# Nanobody replacements against ribosomal protein bS6

Target, small ribosomal subunit protein bS6 from Alphaproteobacteria: MALYEHTFIARQDLSTAQAEGLIEHFQQVLTDNGGSVSDTEYWGLKTMAYKINKNRKGHYAYMRSDAPSAAVQEMERLMRLHDDVMRVLTVRVDEHEEGPSAVIQAKNARDERGPRRDRGPRRD

Starting nanobody: QVQLVESGGGLVQAGGSLRLSCAASGSIRSAVGVGWYRQAPGKQRELVAAIFLGVDLYYADSVKGRFTLSRDNAKNTVYLQMNSLKPEDTAVYYCNVEGKYDYWGQGTQVTVSS

Computed backbone of the complex, before any changes:
């Protein structure tokens, strides 16, 4: 059993409901394989810095888990085979923070004071 | 909250090198994207280099082979090694960390003289 943070990106053509359904599906995969999920976040349909498989946007999803490595490996295997999932990242962590993810907790710093993001060239 | 502080900018002769650093106040290990943008006076900001989801590396065509992006998750720091600098690389360089929200540093000036 170890603590993990998971992020995946789903193809842009999904509805919000379909993207949230993917989160529920992979949450169930972890729990069916002996893990637990302490938190999930849907981050919305976000513009990526460059295109992935002709998608300029993707549905971003985030989960925090406490699971056996075998459960995480099975979930990642299924994610990488899933037609709707474009990218997967799992990071083993020593602790989860309570509330929103530690990397990004405040919205306003970028929108009010930072430069606007420009898109890079397409990557396929 | 994540705060980003860039350092390592300055004035350099063409052909020279600089290493930019971006220190984050919190962990960036689970960030979706980390990278560098630049903006020259009167130009739109452009993506220079990025790492997405830990594995996808991107470099703008104008910097390929000259710039190297790296990160040290233990130090919560992102680096941009800039070699063989040209006057057209003159810009303000901004560190960016992406996840639920986007965070930007204040920018560091790079000036390349002929």
């Amino acid at each position: 059993m170890a603590l993990y943070e998971h992020t995946f990106i789903a193809r842009q053509d999904l509805s919000t409901a379909q993207a949230e359904g993917l989160i529920e599906h992979f949450q169930q995969v972890l729990t069916d394989n002996g893990g637990s999920v302490s938190d999930t976040e849907y981050w919305g349909l976000k513009t990526m810095a460059y295109k992935i498989n002709k998608n300029r946007k993707g549905h971003y999803a985030y989960m925090r888990s406490d699971a056996p490595s075998a459960a995480v490996q099975e979930m990642e295997r299924l994610m990488r085979l899933h037609d709707d999932v474009m990218r997967v990242l799992t990071v083993r962590v020593d602790e989860h923070e309570e509330g929103p993810s530690a990397v990004i907790q405040a919205k306003n710093a970028r929108d009010e004071r930072g430069p606007r993001r420009d898109r890079g060239p397409r990557r396929d | 909250q994540v705060q980003l502080v860039e350092s390592g900018g300055g004035l350099v002769q063409a052909g020279g090198s600089l290493r930019l650093s971006c220190a984050a106040s919190g962990s960036i290990r689970s960030a979706v994207g980390v990278g560098w943008y630049r903006q020259a006076p009167g130009k739109q900001r452009e993506l220079v280099a990025a790492i997405f989801l830990g594995v996808d590396l991107y470099y703008a065509d104008s910097v390929k082979g000259r710039f190297t992006l790296s990160r040290d998750n233990a130090k919560n720091t992102v680096y941009l090694q800039m070699n063989s600098l040209k006057p057209e690389d003159t810009a303000v360089y901004y560190c960016n960390v992406e996840g639920k929200y986007d965070y930007w540093g204040q920018g560091t000036q790079v000036t390349v003289s002929s």

The site spans target strands bearing Thr7, Ile9, Trp43, Tyr60, Arg87 and Leu89, a loop containing Tyr50, and the C-terminal tail. All structures and binding effects here are computed, not measured.

Numbering is sequential along each chain, and residues are the nanobody's unless marked as the target's. Each trial is compared with the parent sequence, the best design so far.

## Trial 1: p.Asp56Trp

Q: What does a large aromatic residue do in CDR2?

A: Predicted affinity falls sharply. Asp56 forms a salt bridge with target Arg87, which tryptophan cannot replace. That loss may matter, but the variant has no reliable pose to inspect.

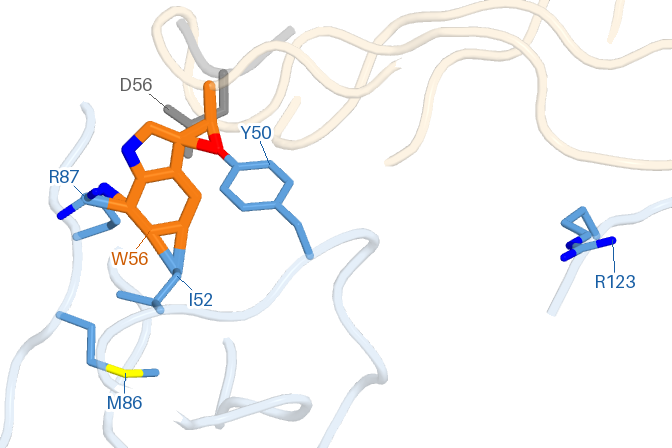
Close-up of p.Asp56Trp near target Tyr50 and Arg87, with the old side chain gray, the new one orange and target residues blue. Dashes in these pictures mark polar contacts in a single prediction; the description keeps to bonds found in a majority of the models.

## Trial 2: p.Val32Ile + p.Tyr101Trp

Q: How does enlarging one residue each in CDR1 and CDR3 fare?

A: The pair is predicted to impair binding. In the parent sequence, Val32 rests against target Trp43 and Tyr60, and Tyr101 against target Lys107. Crowding is possible, but the variant's placement is too uncertain to tell.

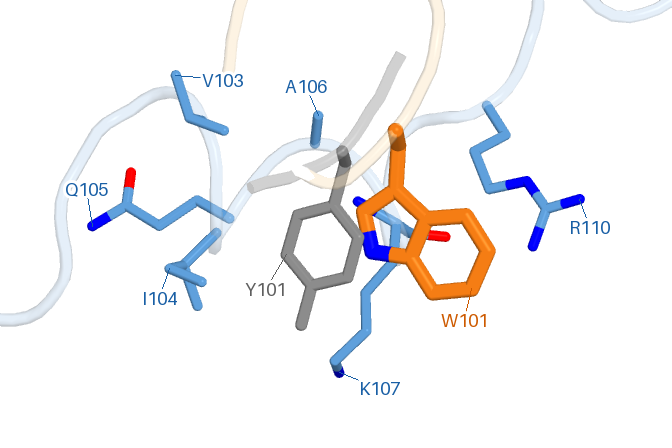
The p.Tyr101Trp replacement near target Ile104 and Lys107.

## Trial 3: p.Phe52His + p.Leu53Met + p.Asp56Trp + p.Lys100Arg

Q: What follows from three CDR2 replacements and one in CDR3?

A: The modelled interface improves greatly, and this becomes the parent sequence. His52 adds hydrogen bonds to target Tyr50 and Arg87 that phenylalanine cannot make. Met53 keeps leucine's contacts with target Thr7, Ile9, Arg87 and Leu89 and also reaches Val88. Trp56 lies against target Arg87, while Arg100 gains a salt bridge to target Glu41.

The credit cannot yet be divided. Trp56, unfavorable alone, may suit a setting where histidine supplies the arginine's polar partner.

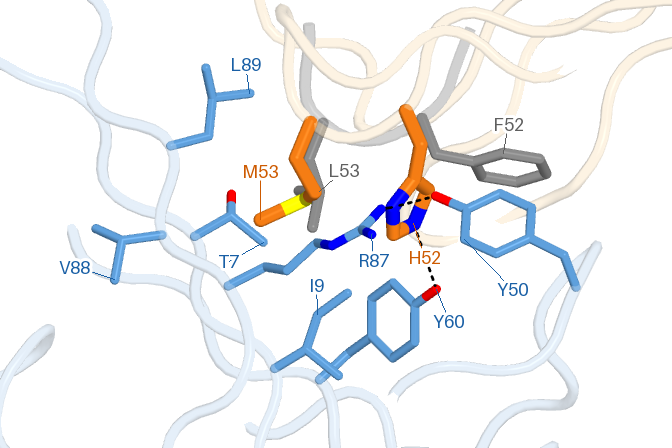
The p.Leu53Met + p.Phe52His replacements with target Ile9, Tyr50 and Arg87.

## Trial 4: p.Met53Leu + p.Arg100Lys

Q: What happens when two of those replacements are reversed?

A: Predicted affinity drops steeply. Leu53 no longer reaches target Val88, and Lys100 lacks the salt bridge to target Glu41. The pose shifts, also breaking the hydrogen bond from His52 to target Arg87. Either reversal could be responsible.

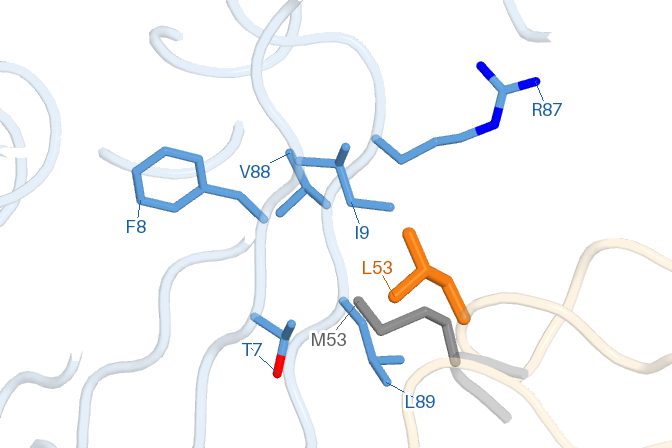
The p.Met53Leu replacement with target Ile9, Val88 and Leu89.

## Trial 5: p.Met53Leu

Q: What does the CDR2 reversal do alone?

A: It is predicted to be very harmful. No dependable pose emerges, but this trial isolates the value of Met53. Its flexible, unbranched side chain probably fits the surface around target Ile9 and Val88 better than branched leucine.

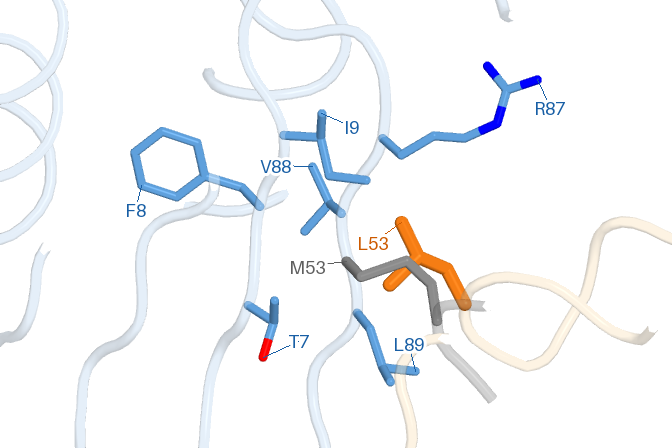
The lone p.Met53Leu replacement near target Thr7, Ile9 and Val88.

## Trial 6: p.Ala31Ser + p.Asn96Arg

Q: Do a hydroxyl in CDR1 and a positive charge in CDR3 matter?

A: They are predicted to be harmless, without benefit, so the parent sequence stays. Residue 31 only grazes target Leu89 in either form, and residue 96 has no lasting contact. At target Lys46, a new salt bridge from Glu98 may offset a lost backbone hydrogen bond from Arg100.

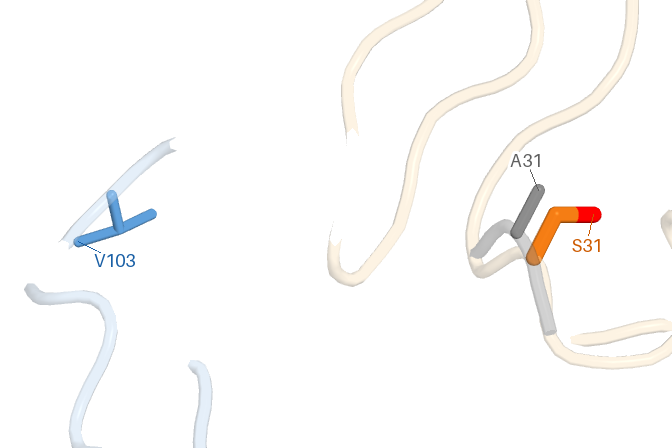
The p.Ala31Ser replacement with target Val103.

## Trial 7: p.Trp56Gln + p.Tyr58Glu

Q: What comes of trading two CDR2 aromatics for polar residues?

A: The modelled interface deteriorates. Trp56 and Tyr58 both lie against target Arg87, with Tyr58 also hydrogen bonding to it. Gln56 and Glu58 touch only target Tyr50, and His52 loses its bond to the arginine. Despite its complementary charge, glutamate forms no salt bridge there.

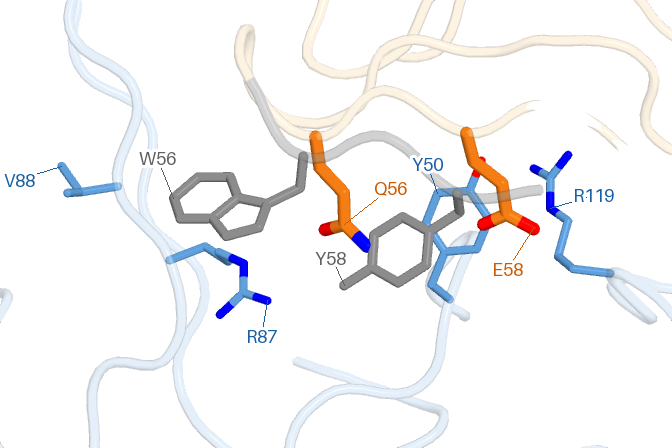
The p.Tyr58Glu + p.Trp56Gln replacements with target Tyr50 and Arg87.

## Trial 8: p.Arg29Lys + p.Met53Tyr + p.Tyr59Leu + p.Asn96Tyr

Q: How do four replacements across all three CDRs fare?

A: Together they are predicted to impair binding severely. Lys29 still touches target Val91, and positions 59 and 96 remain without steady contacts. Tyr53 keeps methionine's partners and adds target Phe8, yet His52 loses its hydrogen bond to target Arg87. The rigid ring may displace CDR2, though its effect is not isolated.

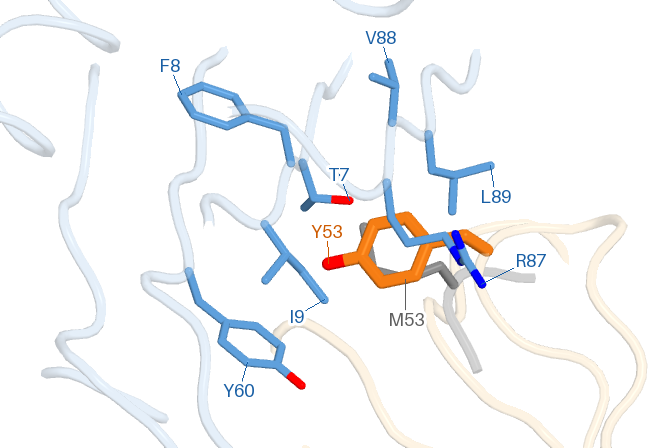
The p.Met53Tyr replacement with target Phe8, Ile9 and Arg87.

## Trial 9: p.Arg100Ile + p.Tyr103His

Q: What do isoleucine and histidine do in CDR3?

A: Predicted affinity falls a long way. Isoleucine cannot reproduce the salt bridge from Arg100 to target Glu41. Histidine may also disturb the fit of Tyr103, which lies along target residues 103 to 105 and hydrogen bonds to their backbone. Without a trustworthy pose, both explanations are tentative.

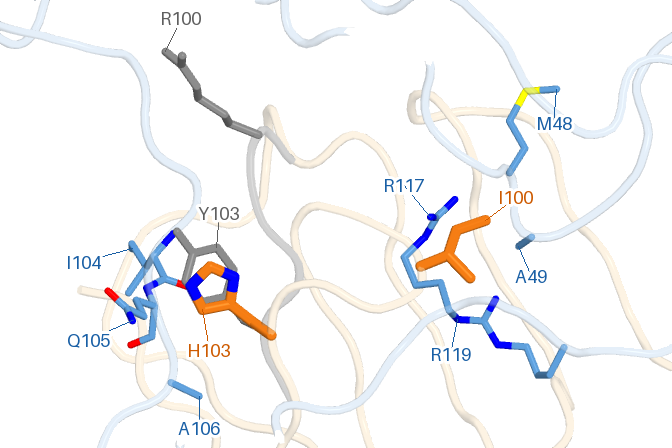
The p.Arg100Ile + p.Tyr103His variant laid onto the earlier pose, near target Ile104 and Gln105.

## Trial 10: p.Val32Thr

Q: What does swapping a methyl for a hydroxyl do in CDR1?

A: It is predicted to improve binding and is carried forward. Thr32 touches target Thr7 and Tyr60 just as valine does, while a shift brings Leu47 against target Tyr50. The contacts offer no clear cause, though a similarly shaped, more polar residue may suit these hydroxyl-bearing neighbors.

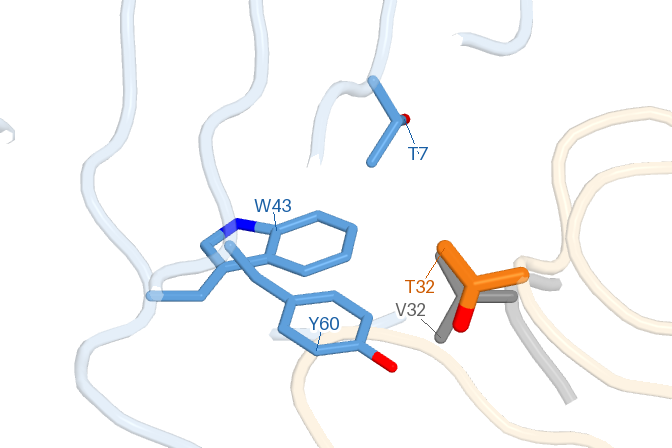
The p.Val32Thr replacement with target Thr7, Trp43 and Tyr60.

## Trial 11: p.Tyr101Thr

Q: What if this CDR3 aromatic becomes smaller?

A: Predicted affinity holds level, and the parent sequence is retained. Thr101 gives up tyrosine's contact with target Val103, while Thr32 gains one with target Trp43. The ring at 101 appears dispensable.

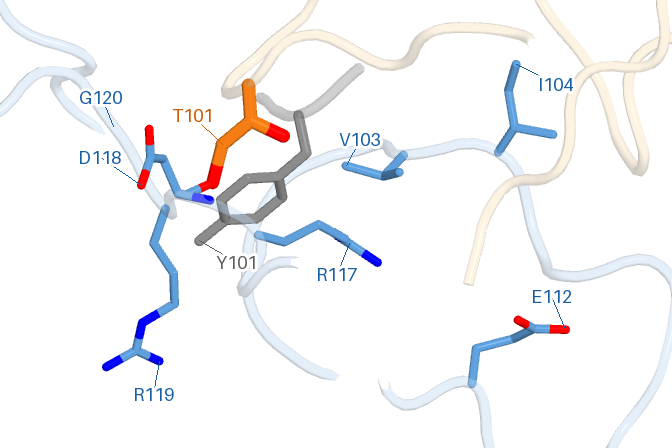
The p.Tyr101Thr replacement near target Val103 and Ile104.

## Trial 12: p.Arg29Glu + p.Gly99Phe + p.Arg100Leu + p.Asp102Arg

Q: What results from two charge reversals and two hydrophobic replacements?

A: The modelled interface deteriorates badly. The nanobody sits differently, and Glu29 loses arginine's contacts with target Val91 and Arg92. Phe99 and Leu100 abandon the backbone hydrogen bonds to target Lys46 and move toward that same Val91 strand. Arg102 pairs with target Glu5, where aspartate paired with target Arg117, but this apparently cannot compensate.

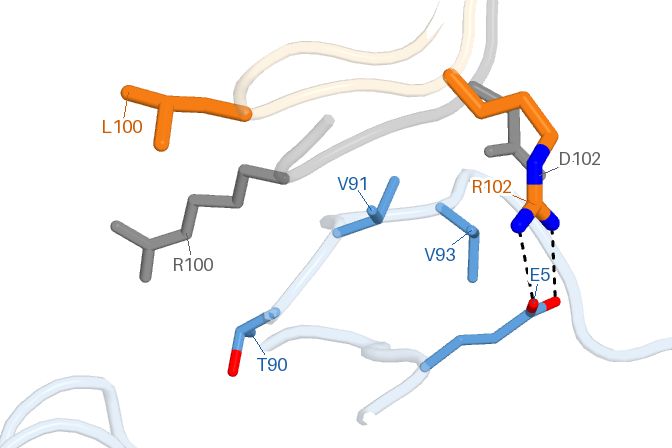
The p.Arg100Leu + p.Asp102Arg replacements near target Glu5 and Val91, with the old binder laid onto the new pose.

## Trial 13: p.Thr32Asn + p.Arg100Gln

Q: How do neutral amides fare in CDR1 and CDR3?

A: They are predicted to be strongly harmful, and the variant cannot be placed reliably. Asparagine lacks threonine's branched shape for packing against target Thr7 and Tyr60, and glutamine removes a positive charge beside target Trp43. Either could contribute.

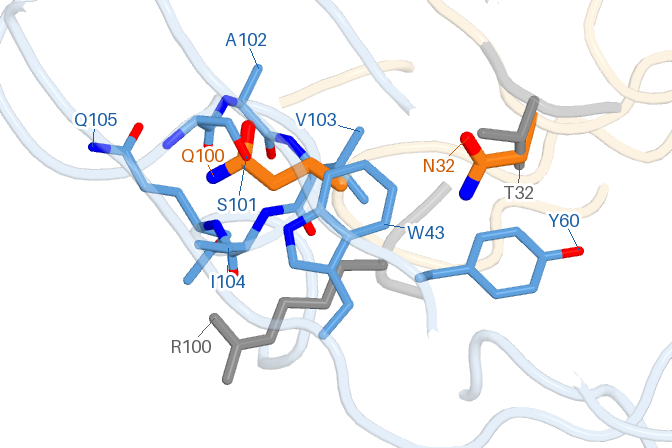
The p.Arg100Gln + p.Thr32Asn variant laid onto the earlier pose, near target Trp43 and Tyr60.

## Trial 14: p.Gly26Ala + p.Tyr58His

Q: What do an added CDR1 methyl and a smaller CDR2 ring bring?

A: Predicted affinity rises, making this the parent sequence. Tyr58 by now only brushes target Tyr50, whereas His58 settles against it. Met53 gains target Phe8 and Leu47 gains target Ala49, although His52 packs less against target Arg87. The smaller ring may seat CDR2 better, but Ala26, which has no steady contact, could help indirectly.

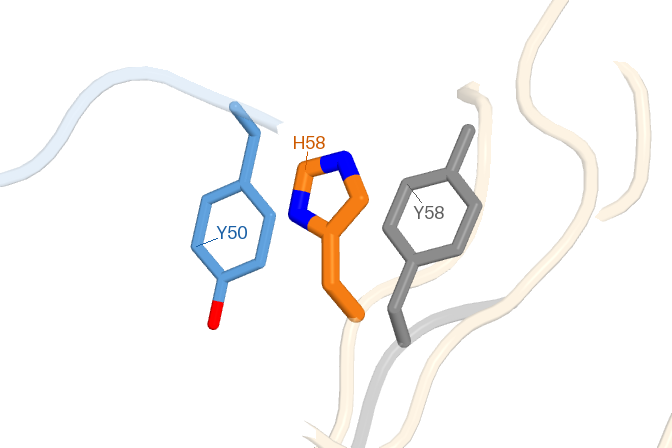
The p.Tyr58His replacement beside target Tyr50.

## Trial 15: p.Thr32Asn + p.Asp102Asn

Q: What happens with asparagine at both positions?

A: The modelled interface deteriorates markedly. Asn32 hydrogen bonds to target Thr7, but Gly99 and Arg100 both lose their backbone bonds to target Lys46, and Arg100 approaches like-charged target Arg64. Residue 102 has no steady contact before or after. Suspicion falls on Asn32, though it is never tested alone.

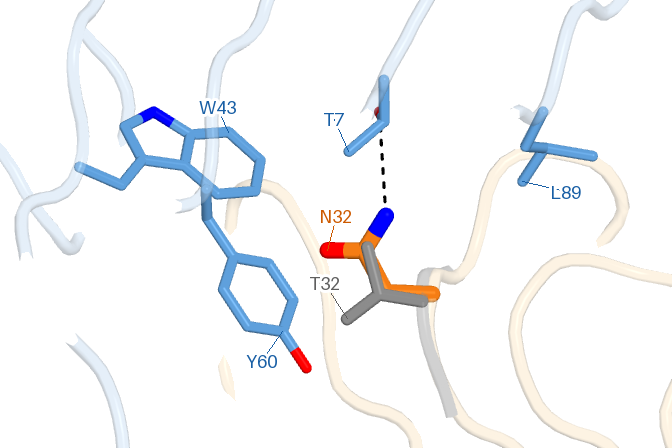
The p.Thr32Asn replacement with target Thr7 and Tyr60.

## Trial 16: p.Arg29Phe + p.Asp102Gly

Q: What follows from removing a charge of each sign?

A: Predicted affinity falls heavily, and no credible pose is found. In the parent sequence, Arg29 touches target Val91 and Asp102 has no persistent partner, so contacts explain little. Glycine might loosen CDR3.

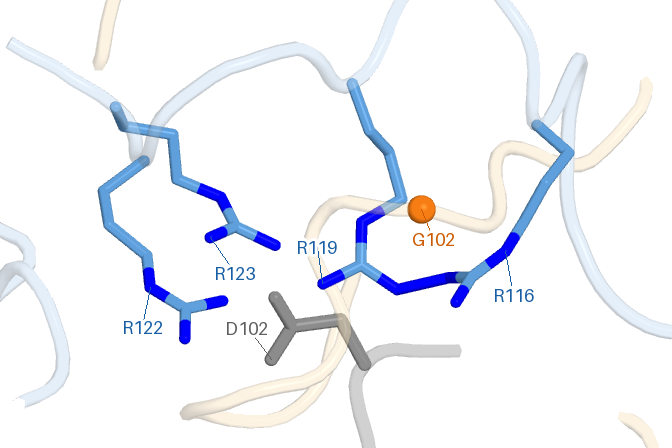
The p.Asp102Gly variant laid onto the earlier pose, near target Arg116 and Arg119.

## Trial 17: p.Trp56Met

Q: What does a flexible hydrophobic residue do in place of this ring?

A: It is predicted to impair binding greatly. Met56 touches target Tyr50 instead of Arg87. His52 loses its bond to that arginine, and Leu47 leaves target Ala49 and Tyr50. Tryptophan's broad aromatic face probably helps position the arginine for His52.

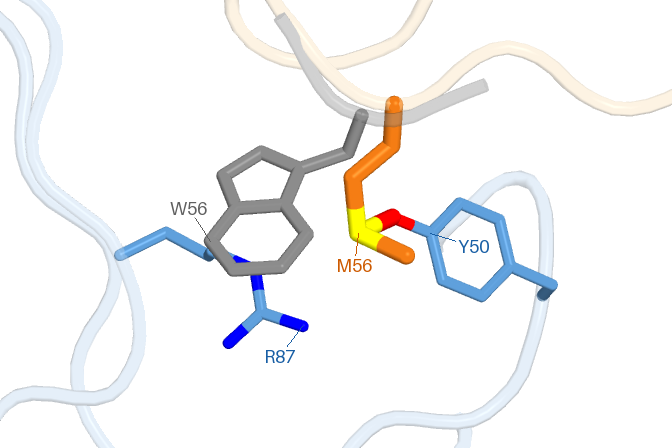
The p.Trp56Met replacement with target Tyr50 and Arg87.

## Trial 18: p.Thr32Val + p.Arg100Lys

Q: What happens when these positions return to their starting residues?

A: The pair is predicted to be neutral, leaving the parent sequence in place. Val32 keeps target Thr7 and Tyr60. Lys100 keeps the salt bridge to target Glu41 and adds contacts with target Val103 and Ile104, perhaps offsetting hydrogen bonds lost from His52 and Gly99. Lysine can evidently serve here.

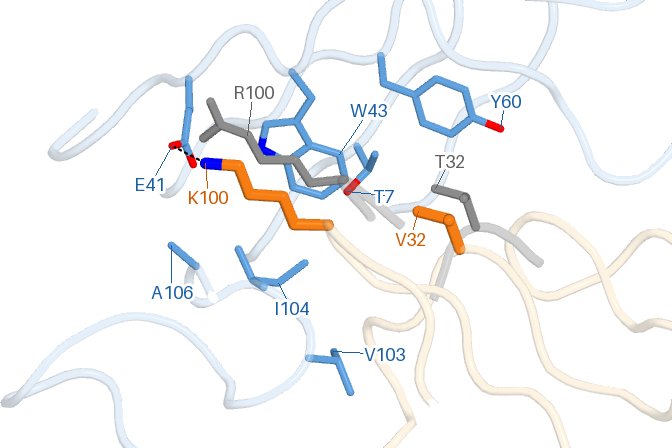
The p.Arg100Lys + p.Thr32Val replacements with target Thr7, Glu41 and Trp43.

## The final design

The best design comes from trial 14 and carries p.Gly26Ala + p.Val32Thr + p.Phe52His + p.Leu53Met + p.Asp56Trp + p.Tyr58His + p.Lys100Arg. Its interface is confidently modelled, and its predicted binding is far better than the starting nanobody's.

Final sequence: QVQLVESGGGLVQAGGSLRLSCAASASIRSATGVGWYRQAPGKQRELVAAIHMGVWLHYADSVKGRFTLSRDNAKNTVYLQMNSLKPEDTAVYYCNVEGRYDYWGQGTQVTVSS

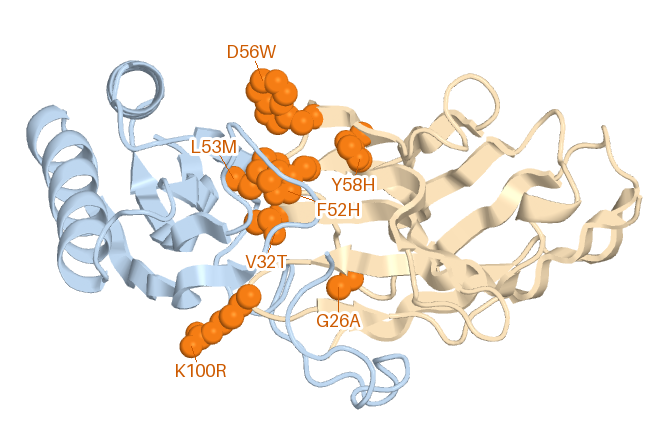
The final complex, with the target pale blue, the nanobody pale orange and side chains differing from the start as orange spheres.

## What this target wants

The predictions favor a closely fitted CDR2: flexible Met53 across target residues 7 to 9 and 87 to 89, aromatic Trp56 against target Arg87, and His52 hydrogen bonding to that arginine. His58 fits beside target Tyr50.

They also favor a small, branched residue at 32, threonine or valine, against target Thr7 and Tyr60. Position 100 suits a long, positive side chain near target Glu41 and Trp43, with the CDR3 backbone bonding to target Lys46. Positions 31 and 101 tolerate the small polar residues tried.

The predictions discourage leucine at 53, methionine at 56, and introducing Trp56 alone. Tyr53, Asn32 and uncharged residues at 100 also look unfavorable, though only combinations test them. An added contact is a poor guide when it comes with the loss of the bond to target Arg87.